# Nanobody variants against an Actinomycetota virulence factor domain-containing protein

The surface covered by the nanobody spanned strands and neighbouring helices of the target, a virulence factor domain-containing protein from Actinomycetota. It offered a tryptophan and several isoleucines among polar and charged side chains.

Target sequence: MPRGSNEVIVIMWRDIPAQVNAQMGRERKQVQLNEKFQRAIDRAKRKAHIYTAEEDIAQWRRVSSPLVGDMAEAAQREADRLDNEYSRERLGKLAFAGGFEADINDDEFTNQELLDLEELEEN

Starting nanobody: EVQLVESGGGLVQPGGSLTLSCAASGFTFRIFLLAWYRQAPGKKRELVAYIRGGGYTSYMKSVKGRFTISRDNAKNSVYLQMNSLRAEDTAVYYCAAEDLVNWRTYWGQGTLVTVSS

The two are predicted to dock like this:
Amino acid sequence: MPRGSNEVIVIMWRDIPAQVNAQMGRERKQVQLNEKFQRAIDRAKRKAHIYTAEEDIAQWRRVSSPLVGDMAEAAQREADRLDNEYSRERLGKLAFAGGFEADINDDEFTNQELLDLEELEEN
Amino acid sequence: EVQLVESGGGLVQPGGSLTLSCAASGFTFRIFLLAWYRQAPGKKRELVAYIRGGGYTSYMKSVKGRFTISRDNAKNSVYLQMNSLRAEDTAVYYCAAEDLVNWRTYWGQGTLVTVSS
Repeated sequence: MPRGSNEVIVIMWRDIPAQVNAQMGRERKQVQLNEKFQRAIDRAKRKAHIYTAEEDIAQWRRVSSPLVGDMAEAAQREADRLDNEYSRERLGKLAFAGGFEADINDDEFTNQELLDLEELEEN
Repeated sequence: EVQLVESGGGLVQPGGSLTLSCAASGFTFRIFLLAWYRQAPGKKRELVAYIRGGGYTSYMKSVKGRFTISRDNAKNSVYLQMNSLRAEDTAVYYCAAEDLVNWRTYWGQGTLVTVSS
């Protein structure tokens, strides 16, 4: 019987992770990421002036890797890896840059200024 | 088989409110992006709002602040609360489920909303 790809799939909004999926044949598991990721996406949308749903939905993309081991455990390991790799500081810089890693300019803000701007921006 | 069934459309006066509902079956609801699209006569179908499994929402500019999309994963349902309705909101509204992993979209049959004085 042909089998579908056994993959771990990270769904990204630009360069910001949003969720992790594992797919094995017809089965899927999804792991939601820490709320910091969603907050970073929300800030990135405002910074990039993405105000319409049509513009927003166009930013989603996927990144896949081979699934190793148990499906649920592989998805959780990837989620934990992303949580560690994307500190609140890194997410703040990504958000301020509009969501693209290549656009980050470290000269613009300190870590505390990025966090303070988040707290002051209520929408 | 994937099914999306909309309800709640009807005739309403300008300034009024209406709640659209969409009941979904045949797929793992919580992992899909759920959306409302609309199509007015003679116009292209346009994305009104969407909501991701984690509650992240996005809206078209003209409805932001007036419409609210929500989902109930336990009931496999997505809703569109429409407030302060205007004549320009008149359209057939479609529920859609989008699989970002496989880039596949499933569509409902639509429900008509008419805003008229």

Every structure and every effect on binding described here was computed by a predictive model, not measured. Residues are numbered sequentially along each chain, and belong to the nanobody unless labelled as the target's. Each trial made one or more replacements in the template, meaning the best design up to that point.

## 1. S58Y

With S58Y, in CDR2, predicted binding was far weaker. The serine had rested against target A53 and hydrogen-bonded to target D56. The variant could not be placed reliably on the target, so poor accommodation of the much larger ring was only an inference.

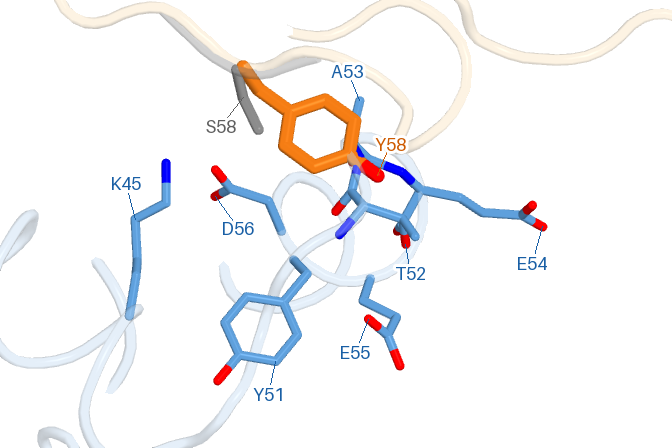
S58Y laid onto the template's pose near target A53 and D56, with the old side chain gray, the new one orange and target residues blue. Only one of the repeated predictions is pictured each time, with dashes for its possible hydrogen bonds; only those that persist from model to model count as bonds in the text.

## 2. Y56K

The CDR2 replacement Y56K sharply decreased predicted affinity. The tyrosine had lain against target Q38 and K45, with a hydrogen bond to the latter. Lysine exchanged that ring for a flexible, positive side chain, but the model gave no dependable pose to show what went missing.

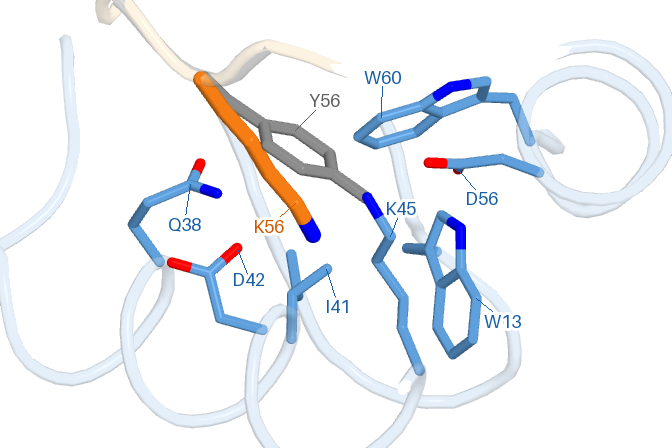
Y56K laid onto the template's pose, with target Q38, D42 and K45.

## 3. L33I

L33I, in CDR1, left predicted binding about the same, and the template was retained. Leucine had touched target I57, whereas isoleucine found no steady partner. The nanobody shifted, losing the contacts of I31 with target R28 and L47 with target A53. New framework contacts with target Y51, T52 and A53 may have compensated.

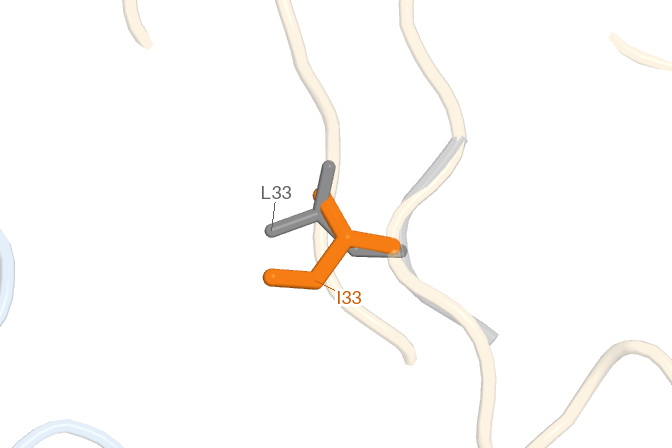
L33I, with the earlier nanobody laid onto the new pose and no target residue near enough to draw.

## 4. L100I

L100I, in CDR3, made the nanobody much less likely to bind, by the model. Leucine had sat against the nonpolar side chains of target I11 and W60, and the variant had no trustworthy pose. Isoleucine is just as large but branches nearer the backbone, which suggested that shape mattered here as well as hydrophobicity.

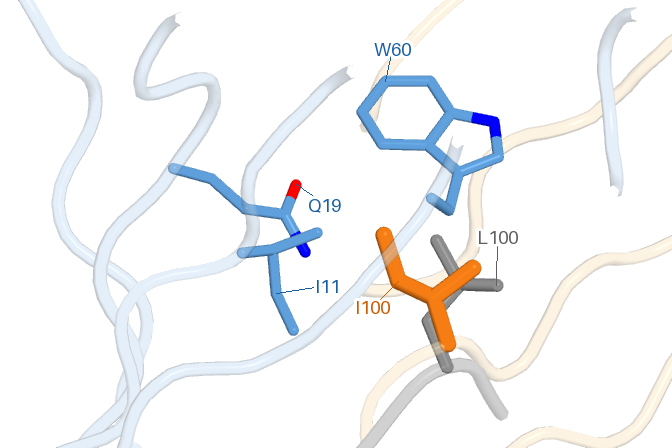
L100I beside target I11, Q19 and W60.

## 5. I31Y

The modelled interaction became much stronger with I31Y, and this CDR1 variant became the template. Isoleucine had packed against target R28 and Q30. Tyrosine kept both contacts and added a hydrogen bond to the backbone of target R28, while N102 gained one to target Q23. A ring tipped with a hydroxyl probably suited this polar strand because it could both pack and hydrogen-bond.

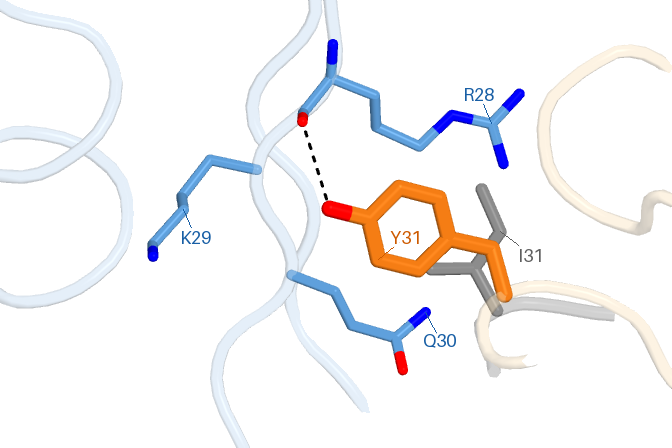
I31Y beside target R28, K29 and Q30.

## 6. R30F+N102Q

The pair R30F+N102Q was predicted to be harmful. Position 30, in CDR1, only grazed target Q30 with either side chain, and position 102, in CDR3, kept its hydrogen bond to target Q23. Y56 even gained a contact with target D42. The contacts did not explain the decline or single out either replacement.

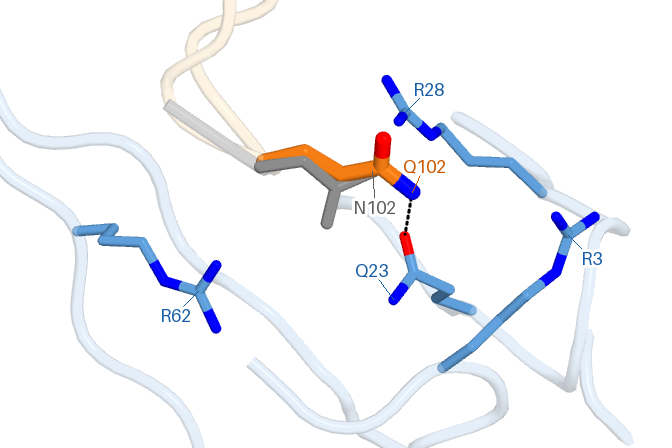
N102Q with target Q23, R28 and R62.

## 7. L33I

On the template carrying Y31, L33I greatly weakened predicted binding. Position 33 again lost target I57 and the nanobody moved. This time L47 left both target A53 and I57, and Y50 lost its hydrogen bond to target D56. New contacts with target Q30, T52 and A53 apparently did not make up the difference.

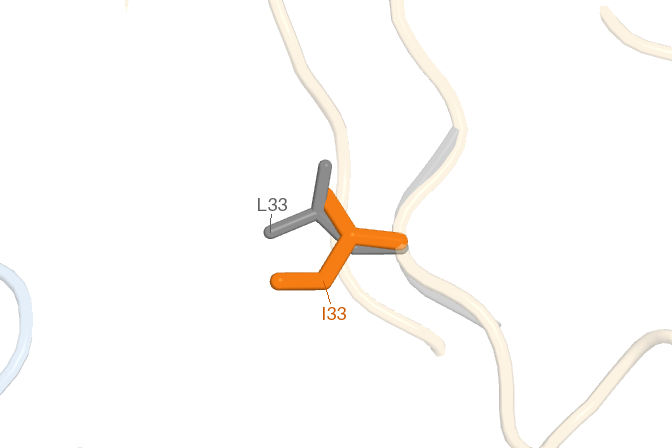
L33I, with the earlier nanobody superimposed on the new pose and no target residue within drawing range.

## 8. S58M

Predicted affinity decreased with S58M. Methionine kept serine's packing against target A53 and D56 and reached further, to target Y51 and T52, but the hydrogen bond to target D56 disappeared. A small hydroxyl facing that carboxylate seemed to be worth more than a wider nonpolar contact.

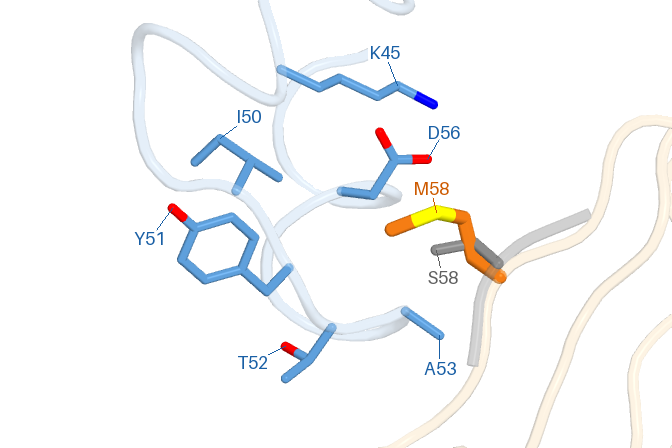
S58M among target Y51, T52, A53 and D56.

## 9. S58F

S58F made the modelled interaction far weaker. The ring touched target K45, T52, A53 and D56, but could not replace serine's hydrogen bond. Neighbouring Y59 also lost its backbone pairing with target A53. Together with the tyrosine and methionine results, this suggested that bulk at position 58, especially a rigid ring, disturbed the close approach of CDR2.

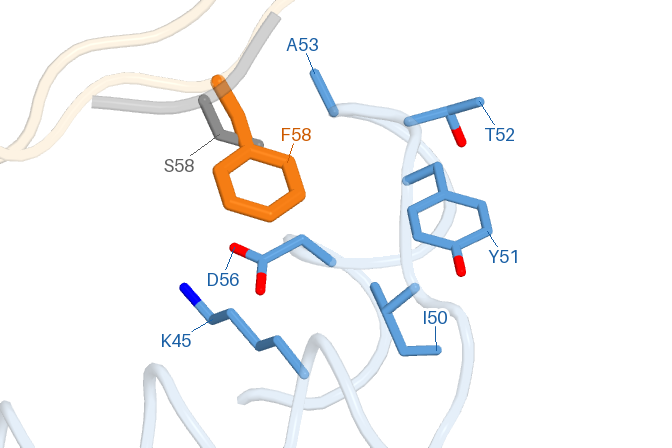
S58F among target K45, T52, A53 and D56.

## 10. G54N

G54N, in CDR2, was predicted to be helpful and was carried forward. Glycine had made no lasting contact, whereas asparagine hydrogen-bonded to Q38 on a target helix. Side-chain amides can both donate and accept hydrogen bonds, and this new pairing plausibly accounted for the gain.

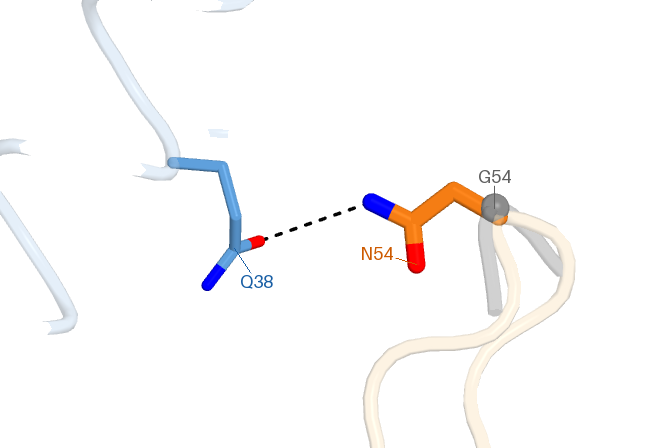
G54N beside target Q38.

## 11. E98I

With E98I, in CDR3, predicted affinity increased, and the variant became the template. Both side chains only brushed target I57, so the contacts offered no clear explanation. Removing a charge beside a nonpolar residue may have lowered the cost of excluding water.

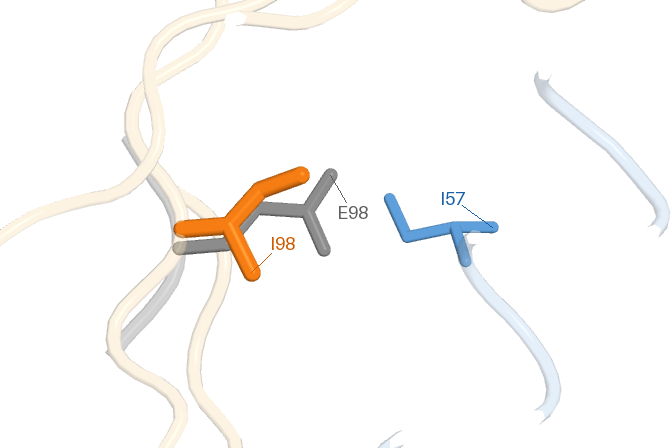
E98I near target I57.

## 12. L33I

In the template that now included N54 and I98, L33I was predicted to be harmless, without a gain, and was not adopted. The contact with target I57 gave way to a faint one with target W60, and Y56 lost touch with target D42. Isoleucine had thus lost target I57 in three backgrounds, at a large cost in only one, so the consequences seemed to depend on the rest of the interface.

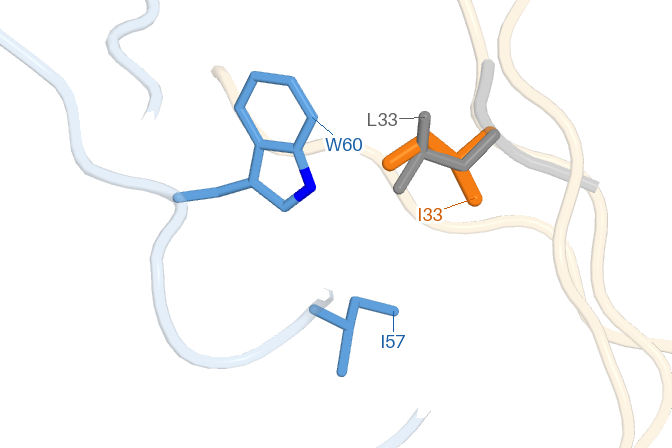
L33I with target I57 and W60.

## 13. Y56K+Y59W

Y56K+Y59W left predicted affinity essentially unchanged, and the template stayed. Tyrosine 56 had packed against target Q38 and D42; lysine kept the first contact and turned the second into a salt bridge. W59 preserved the backbone hydrogen bond to target A53, and S58 gained a bond to that residue's backbone. The contrast with trial 2 could have come from the newer template or from Y59W.

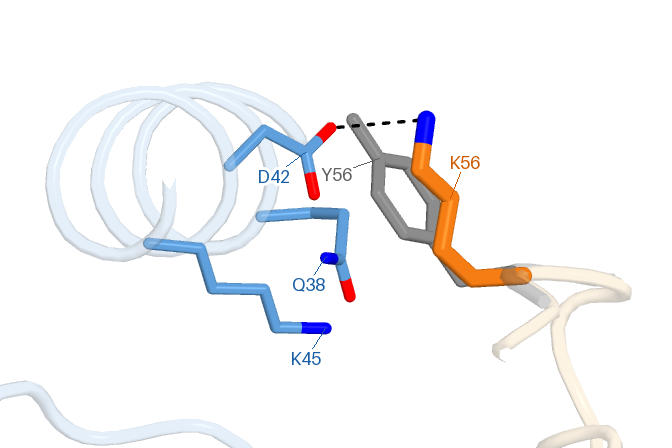
Y56K with target Q38, D42 and K45.

## 14. Y56R+W103E

Predicted binding was stronger with Y56R+W103E, and both replacements entered the template. Arginine kept tyrosine's packing against target Q38 and formed salt bridges with target E35 and D42, its long side chain and broad charged tip reaching both helical acids. In CDR3, tryptophan had touched target R61 and R62, while glutamate touched only the latter.

Y50 and S58 also gained contacts with target A53, and R52 lost a hydrogen bond to the backbone of target A18. The salt bridges were a plausible source of the gain, but neither replacement was tested alone.

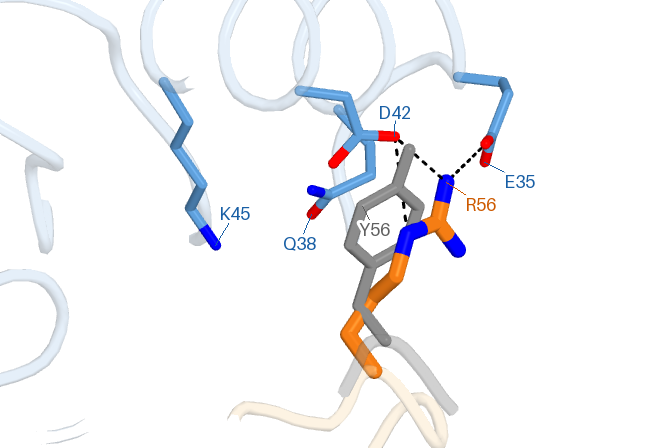
Y56R with target E35, Q38 and D42.

## 15. L100W+N102Q

By the model, L100W+N102Q made the nanobody less likely to bind. Tryptophan met target I11 and W60 as leucine had, but V101 lost target I11 and L33 lost target I57. Glutamine at 102 gave up the hydrogen bond to target Q23. Crowding by the larger ring, the missing bond or both could have been responsible.

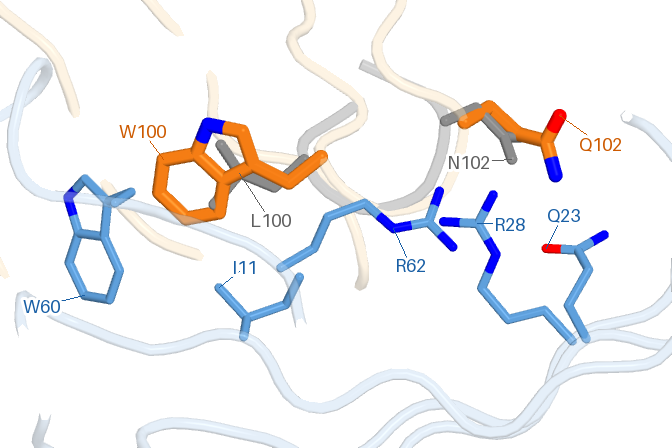
L100W+N102Q with target I11, Q23, R28 and W60.

## 16. R52I+D99P

R52I+D99P caused a large decrease in predicted affinity. In CDR2, isoleucine still touched target W60 but lacked arginine's hydrogen bond to target Q38. In CDR3, proline traded the salt bridge with target R28 for a backbone hydrogen bond to target R62. The nanobody settled differently, gaining some packing elsewhere while N54 lost its bond to target Q38 and Y31 left target Q30. The original polar pairs had probably helped fix the orientation, though their contributions were not separated.

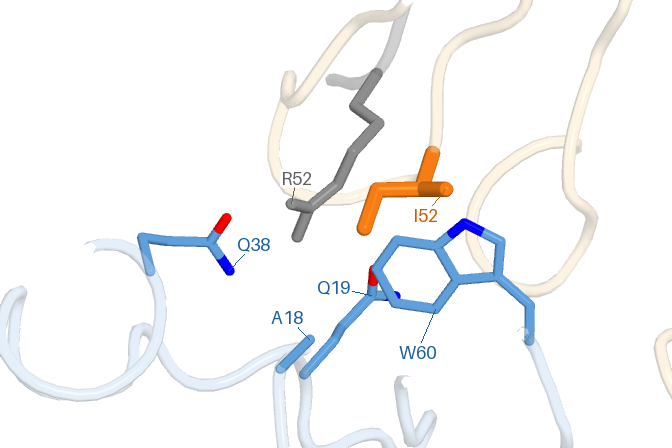
R52I with target A18, Q38 and W60.

## The best design and what the target wants

The best design was the template from trial 14, which differed from the start by I31Y+G54N+Y56R+E98I+W103E. Its predicted binding was far stronger than that of the starting nanobody, and its interface was modelled with confidence.

Final nanobody: EVQLVESGGGLVQPGGSLTLSCAASGFTFRYFLLAWYRQAPGKKRELVAYIRGNGRTSYMKSVKGRFTISRDNAKNSVYLQMNSLRAEDTAVYYCAAIDLVNERTYWGQGTLVTVSS

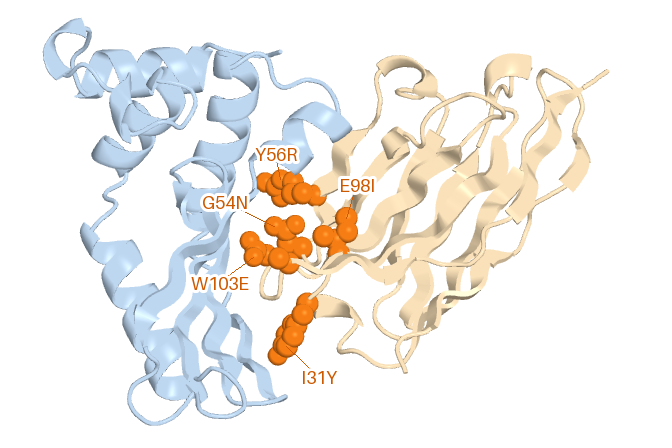
The whole final complex, with the target pale blue, the nanobody pale orange and side chains that differ from the start as orange spheres.

Over the target's strands, the predictions favored nonpolar packing bordered by polar bonds. L100 and V101 covered target I9, I11 and W60. Around them, Y31 bonded to the backbone of target R28, D99 paired with its charge, and N102 bonded to target Q23. Isoleucine was preferred to glutamate at 98, despite little direct contact.

Along the target's helices, the predictions favored hydrogen-bonding side chains at 52 and 54 for target Q38, and arginine at 56 facing target E35 and D42, tested only alongside E103. A small hydroxyl at 58 suited target D56, next to the bonds from Y50 to target D56 and W60 and the backbone pairing of Y59 with target A53. Leucines at 33 and 47 covered target I57.

The predictions argued against bulky residues at 58, isoleucine at 100, and removing the polar groups at 52 and 99 together. Isoleucine at 33 and lysine at 56 were neutral at best and very harmful in one background each, and both pairs containing N102Q weakened predicted binding.